# Substitutions in a nanobody designed against a bacterial ferredoxin

The starting design was a 117-residue nanobody (VHH) modelled against an edge of a bacterial ferredoxin, where it sat on several strands and a short loop. Both the structures and the changes in binding described here came from computation, with nothing measured.

Target sequence: MPYLKFLKAGVTVHFDTSIRLLELDEHVTFGCRAGNCGACTIRVVEGHQHLSATTPREKRLFTLTGETDPSVRLACQCKAYGDVVLHEIN

Starting nanobody: QVQLAESGGGLVQPGGSLRLSCSASGGIDNIYYDGWYRQAPGKQRELVASIILIEGIETNYADSVKGRFTISRDNVEKRVYLEMNNLKPEDTAVYYCNAIDRNNDYWGQGTQVTVSS

Residues are numbered sequentially along each chain, without an antibody numbering scheme. In CDR1, Tyr32 and Tyr33 rested on target Leu7, and Tyr33 also reached target Val45 and Glu46. The framework met that same pair. CDR2 lay along the target's N-terminal strands, from Tyr3 to Val11, while CDR3 contacted target Leu7, Lys8, Arg43, Val45 and His87. Each round altered the baseline, meaning the best design so far, and was compared with it.

## Round 1: Tyr33Trp

Tyr33 in CDR1 packed against target Leu7, Val45 and Glu46 and hydrogen-bonded to Glu46. Tryptophan here was predicted to be severely damaging, and the variant had no reliable pose. An indole is larger and holds its hydrogen-bond donor elsewhere, so it may have been unable to combine the packing with the bond.

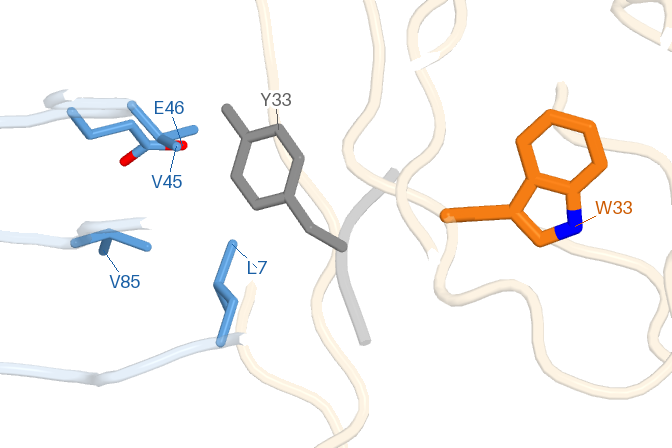
Tyr33Trp overlaid on the baseline pose near target Leu7, Val45, Glu46 and Val85, with the old side chain gray, the new one orange and target residues blue. Only one of the repeated predictions is pictured each time, with dashes for its possible hydrogen bonds; the text counts only contacts that most of the models share.

## Round 2: Tyr32Trp/Tyr33Asn

Both CDR1 tyrosines touched target Leu7, with Tyr33 extending to Val45 and Glu46. The prediction for the pair was heavily damaging. No convincing complex formed in the model. Asparagine is probably too short to do the work of Tyr33, although the bulkier residue at 32 could also have contributed.

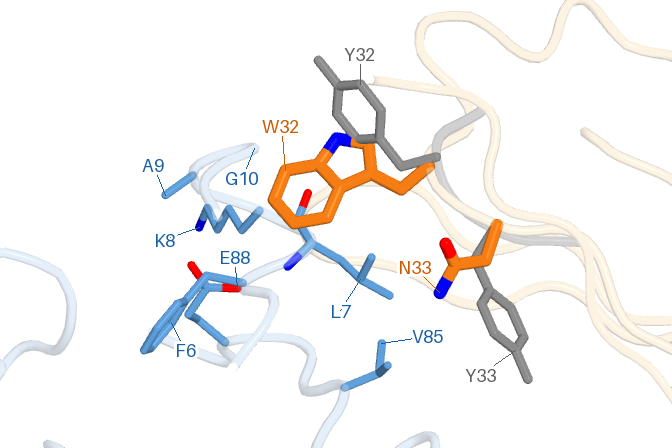
Tyr32Trp/Tyr33Asn overlaid on the baseline pose, with target residues including Leu7, Lys8 and Val85.

## Round 3: Asn98Tyr

Asn98, at the base of CDR3, only grazed target Arg43. The substitution was predicted to be advantageous and became the baseline. Tyr98 brushed target Arg43 and Val45, while the backbone hydrogen bond from binder Ile54 to target Lys5 disappeared. The ring may have filled spare room at the rim, but such light contacts do not really explain the gain.

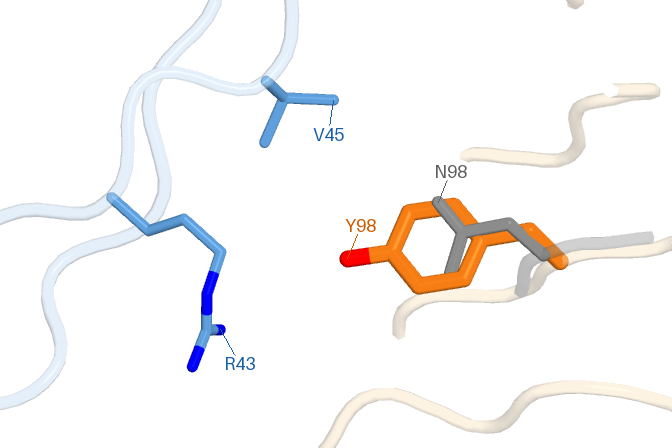
Asn98Tyr beside target Arg43 and Val45.

## Round 4: Tyr33Ile/Glu55Asp

In the new baseline, Tyr33 touched target Val85 as well as its earlier partners. Glu55 in CDR2 lay against target Val11 and hydrogen-bonded to the backbone of Thr12. Changing both was predicted to be very damaging and left the pose uncertain. Isoleucine cannot hydrogen-bond to target Glu46 through its side chain, and aspartate has less reach than glutamate; this round could not separate the two effects.

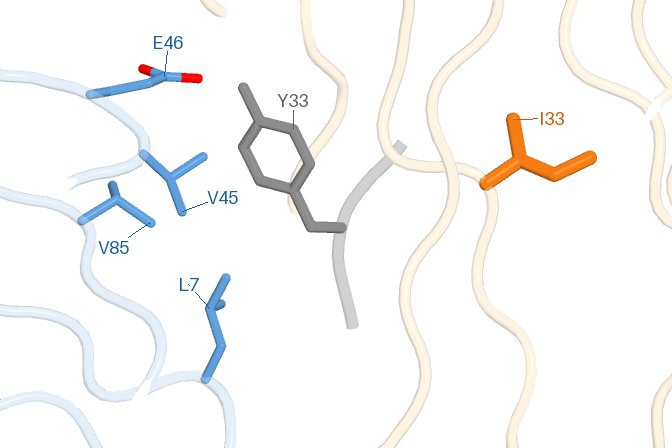
Tyr33Ile from this pair, overlaid on the baseline pose among target Leu7, Val45, Glu46 and Val85.

## Round 5: Asp105Tyr

Asp105 in CDR3 formed a salt bridge with target Arg43. Tyrosine was predicted to be tolerated, with no clear gain, so the baseline kept aspartate. Tyr105 packed against Arg43, and the backbone of binder Asp101 gained a hydrogen bond to target His87. Either the salt bridge was worth little, as exposed ones often are, or the new contacts made up for it.

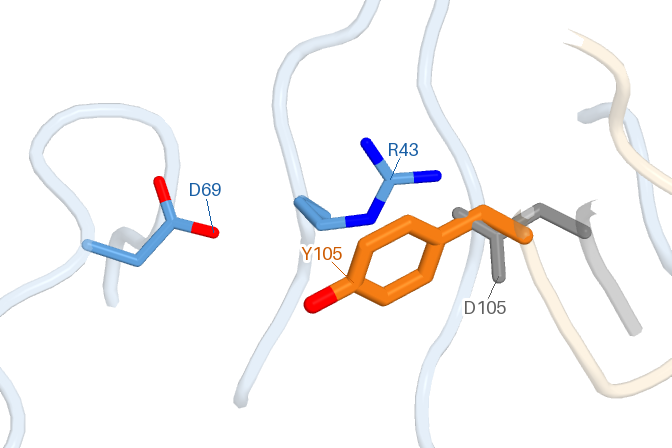
Asp105Tyr with target Arg43 and Asp69.

## Round 6: Glu55Lys

This substitution reversed the charge of the CDR2 residue that met target Val11 and the Thr12 backbone. It proved strongly damaging in the prediction, and no dependable pose emerged. A lysine side chain cannot accept hydrogen bonds as a carboxylate does, which may have loosened the loop from the target strand.

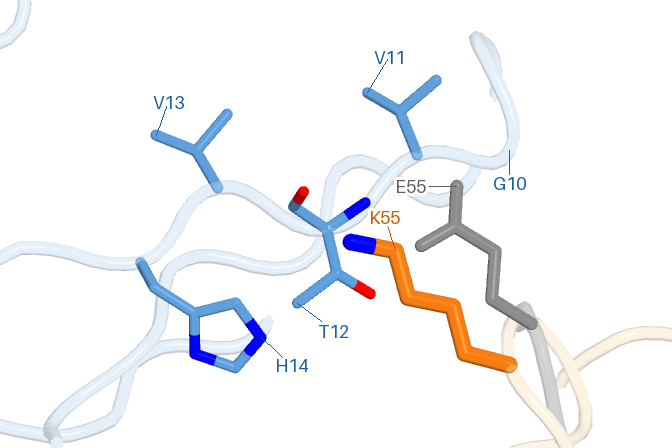
Glu55Lys overlaid on the baseline pose along target Gly10 to His14.

## Round 7: Arg102Lys/Asp105Asn

Arg102 in CDR3 packed on target Lys8 and hydrogen-bonded to its backbone, while its own backbone bonded to target His87. Asp105 still paired with target Arg43. Together the substitutions were predicted to be advantageous, and both were carried forward.

Lys102 kept the packing and the His87 bond but lost the bond to Lys8, and Asn105 made only glancing contact with Arg43. Elsewhere, binder Tyr37 regained a hydrogen bond to the target Val45 backbone, and the Asp101 backbone bonded to His87. The nanobody may have seated better overall, though neither substitution can be credited alone.

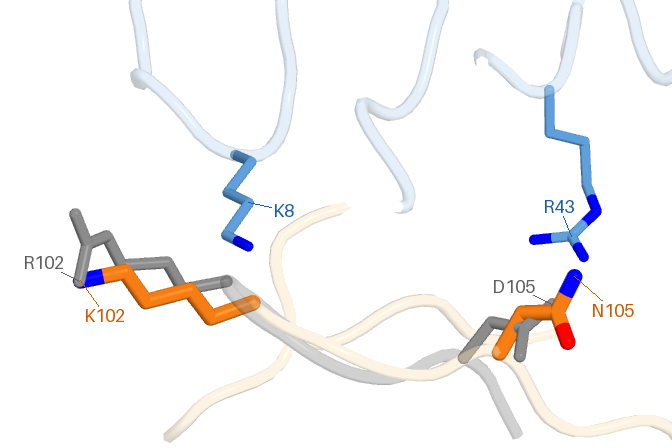
Arg102Lys/Asp105Asn near target Lys8 and Arg43.

## Round 8: Tyr98Asp

Tyr98 lay lightly against target Arg43 and Val45. With aspartate in its place, the predicted effect was severely damaging. The nanobody adopted a different pose, in which Asp98 formed a salt bridge with target Lys5. Since asparagine and tyrosine had both supported the original pose, a charge at the base of CDR3 may have been what disfavored it.

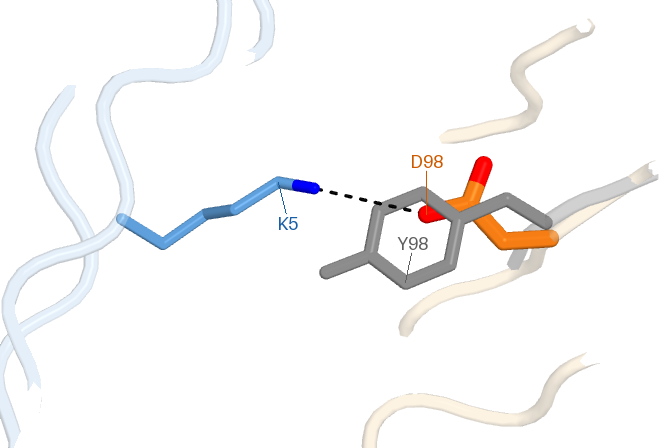
Tyr98Asp with target Lys5, the previous binder overlaid on the new pose.

## Round 9: Glu55Asp

Glu55 now packed against target Gly10 and Val11 and hydrogen-bonded to both the backbone and side chain of Thr12. Shortening it was predicted to be tolerated, with no advantage, and glutamate stayed. Asp55 preserved those bonds and packed on Thr12 instead, although binder Glu58 lost a salt bridge to target Lys5. The carboxylate seemed to matter more than chain length. This points to Tyr33Ile as the likelier problem in round 4, albeit on a different baseline.

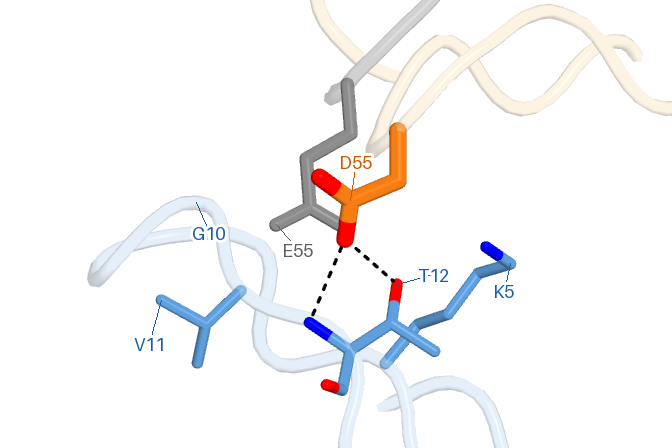
Glu55Asp with target Lys5, Gly10, Val11 and Thr12.

## Round 10: Glu58Arg/Asn103Asp

Glu58 in CDR2 hydrogen-bonded to target Tyr3 and paired with Lys5, while Asn103 in CDR3 hydrogen-bonded to target Lys8. The combination was predicted to be highly damaging, and the model could not place the nanobody with confidence. Arginine would bring a positive charge toward Lys5, a plausible cause, but neither substitution was tested separately.

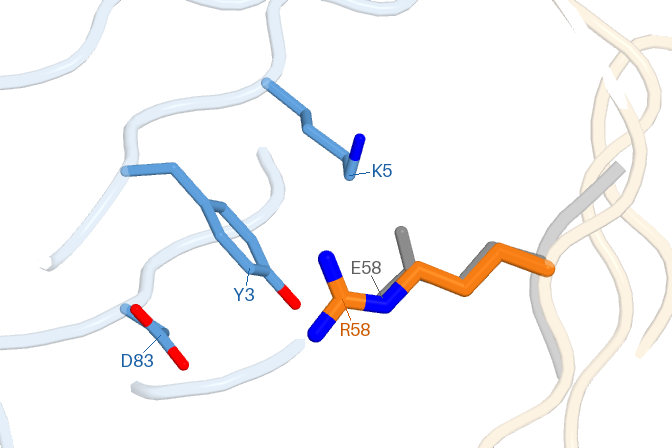
Glu58Arg from this pair, overlaid on the baseline pose near target Tyr3, Lys5 and Asp83.

## Round 11: Tyr33Trp/Ile54Arg

Tyr33 occupied its site among target Leu7, Val45, Glu46 and Val85, and Ile54 in CDR2 covered target Lys5, Leu7 and Gly10. Replacing both gave a sharply damaging prediction and no trustworthy pose. Tyr33Trp alone had done as much in round 1, so little could be learned about arginine at 54.

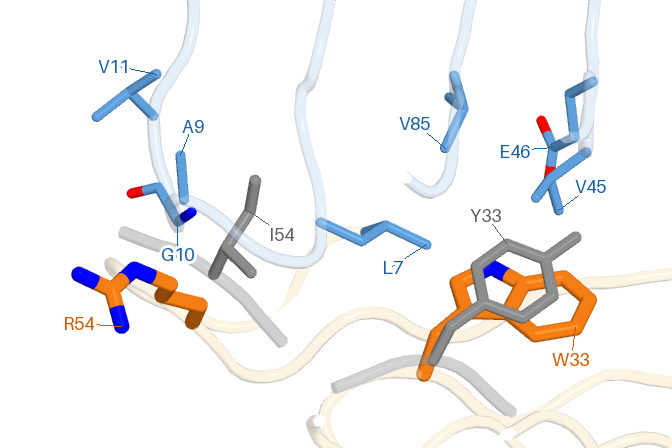
Tyr33Trp/Ile54Arg overlaid on the baseline pose, with target residues including Leu7, Gly10, Val45 and Glu46.

## Round 12: Asn104Thr

Asn104 in CDR3 had only marginal contact with target His87. Threonine was predicted to be damaging. Its own contact was just as faint, but the backbone bonds from binder Asp101 and Lys102 to His87 vanished. Lys102 also left target Lys8, which binder Tyr32 now touched. Asparagine readily adopts turn conformations that β-branched threonine resists, so Asn104 may have been shaping the loop for its neighbors.

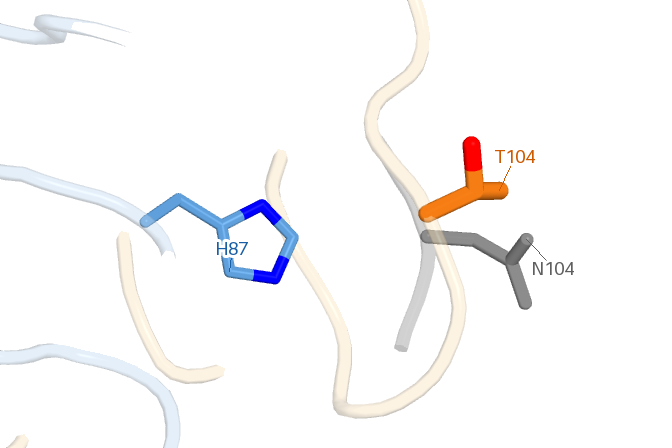
Asn104Thr beside target His87.

## Round 13: Tyr33Ile/Ser50Gly

Tyr33 in CDR1 and Ser50 in CDR2 both hydrogen-bonded to target Glu46, and the tyrosine also packed on the nonpolar residues nearby. The predicted result of changing them was severely damaging. No credible pose remained. Losing both hydroxyls probably left Glu46 short of partners, though the share due to Ser50Gly is unknown.

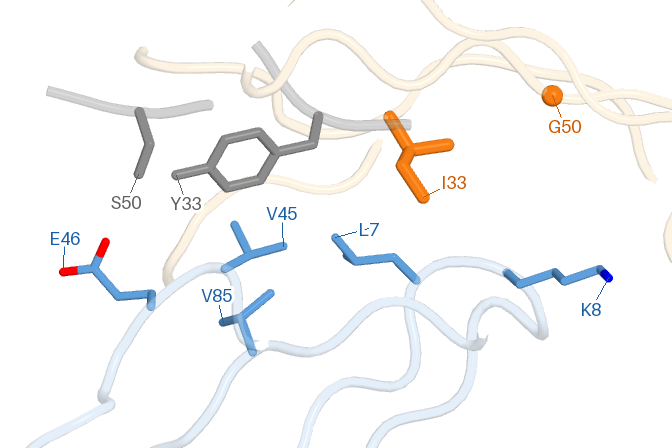
Tyr33Ile/Ser50Gly with target Leu7, Lys8, Val45, Glu46 and Val85.

## Round 14: Ile54Tyr

Ile54 rested on target Lys5, Leu7 and Gly10. The model predicted tyrosine to be damaging here. Tyr54 packed on target Leu7, Gly10 and Val11 and hydrogen-bonded to Thr12 and the Val11 backbone, while binder Tyr32 and Ile52 picked up packing. However, binder Glu55 lost its contact with Val11 and Glu58 its bond to target Tyr3. The larger ring apparently made its contacts by displacing the rest of CDR2.

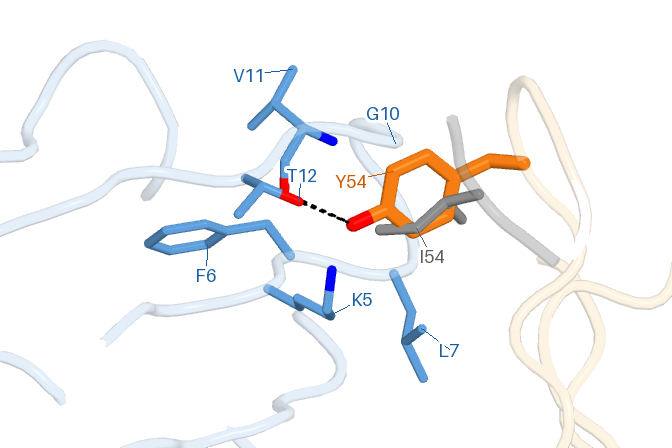
Ile54Tyr with target Lys5 to Leu7 and Gly10 to Thr12.

## Round 15: Tyr33Phe

This substitution removed only the hydroxyl that bonded to target Glu46, keeping the ring that lay against Leu7, Val45 and Val85. It was predicted to be profoundly damaging, with no reliable pose. This was the cleanest evidence that the hydroxyl mattered. Covering a carboxylate without giving it a partner is costly, and a lost or misplaced bond to Glu46 would fit every variant tried at 33.

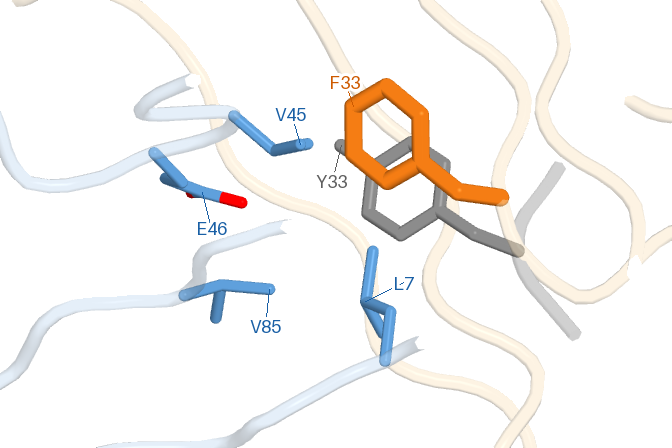
Tyr33Phe overlaid on the baseline pose among target Leu7, Val45, Glu46 and Val85.

## Round 16: Tyr32Leu

Tyr32 in CDR1 packed against target Leu7 and made no hydrogen bond to the target. Leucine was predicted to be advantageous and joined the baseline. Leu32 kept the Leu7 contact, and binder Ile54 gained packing on target Val11. A smaller aliphatic side chain may have suited this nonpolar spot and given CDR2 room to settle.

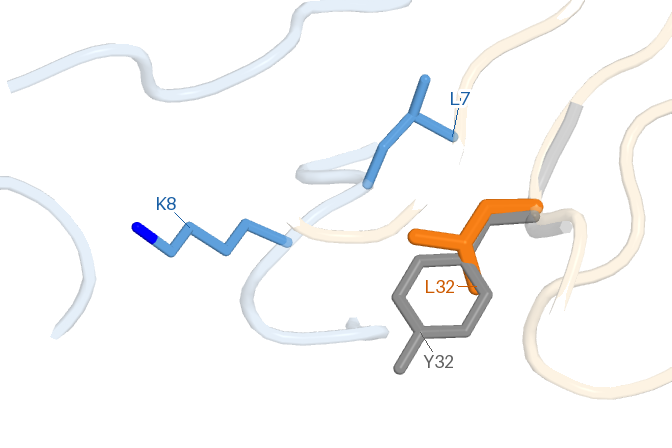
Tyr32Leu beside target Leu7 and Lys8.

## Round 17: Ile54Gln/Asn105Arg

Ile54 spanned target Lys5, Leu7, Gly10 and Val11, and Asn105 by now packed against target Arg43. The pair was predicted to be strongly damaging and was not kept. Gln54 touched only Gly10. Arg105 formed a salt bridge with target Asp69 but pressed against the like-charged Arg43. Binder Ile52 gained packing on target Val85, whereas Tyr37 lost its bond to Val45 and Glu55 lost its Val11 packing and Thr12 backbone bond. Reduced nonpolar contact and charge repulsion could each have contributed.

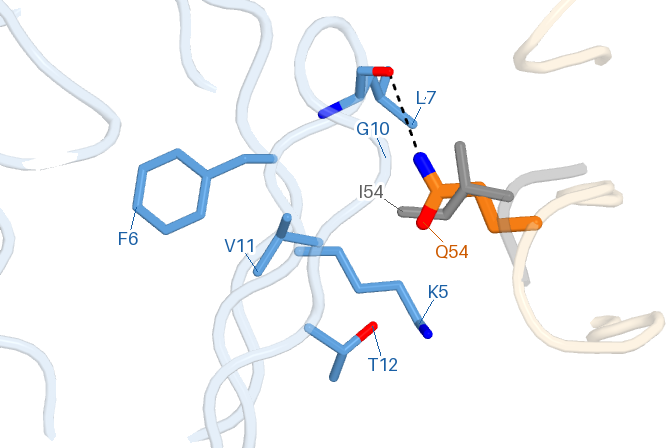
Ile54Gln from this pair, with target Lys5 to Leu7 and Gly10 to Thr12.

## The resulting design

The best design was the round 16 baseline, carrying Tyr32Leu/Asn98Tyr/Arg102Lys/Asp105Asn. It was predicted to bind far better than the start, although its modelled interface was only moderately confident.

Final nanobody: QVQLAESGGGLVQPGGSLRLSCSASGGIDNILYDGWYRQAPGKQRELVASIILIEGIETNYADSVKGRFTISRDNVEKRVYLEMNNLKPEDTAVYYCYAIDKNNNYWGQGTQVTVSS

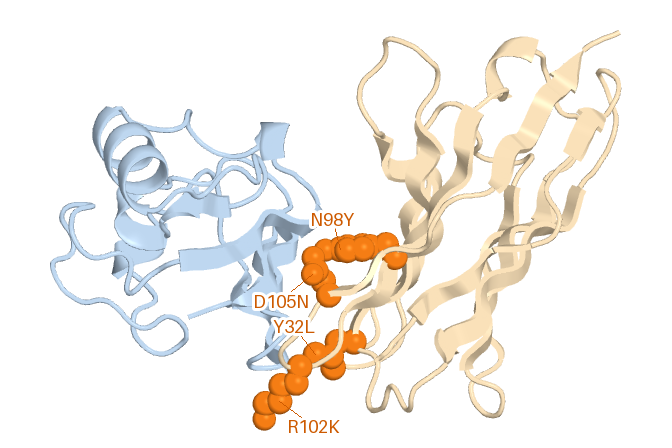
The whole final complex, with the target pale blue, the binder pale orange and side chains that differ from the start as orange spheres.

## What this target wants from a binder

Above all, the predictions favored tyrosine at binder position 33, with its ring against target Leu7, Val45 and Val85 and its hydroxyl on Glu46. Binder Ser50 and Asn60 also bonded to that glutamate, and Tyr37 to the Val45 backbone, though none was tested alone. Around target Leu7, aliphatic side chains did best: leucine at 32 and isoleucine at 54, alongside the unchanged Ile100.

Along the target's N-terminal strands, the models favored a carboxylate of either length at 55, facing Thr12, and retained glutamate at 58, facing Tyr3 and Lys5. In CDR3 they preferred tyrosine at 98, asparagine at 104, and Lys102 together with Asn105, with the loop backbone bonded to target His87. A salt bridge to target Arg43 appeared dispensable.

The predictions argued against replacing Tyr33, or placing tyrosine at 54, lysine at 55, aspartate at 98 or threonine at 104. Arginine at 58 or 105, facing a positive target residue, was also suspect, but was seen only in paired substitutions. New hydrogen bonds and salt bridges brought no predicted benefit when they came at the expense of the established fit.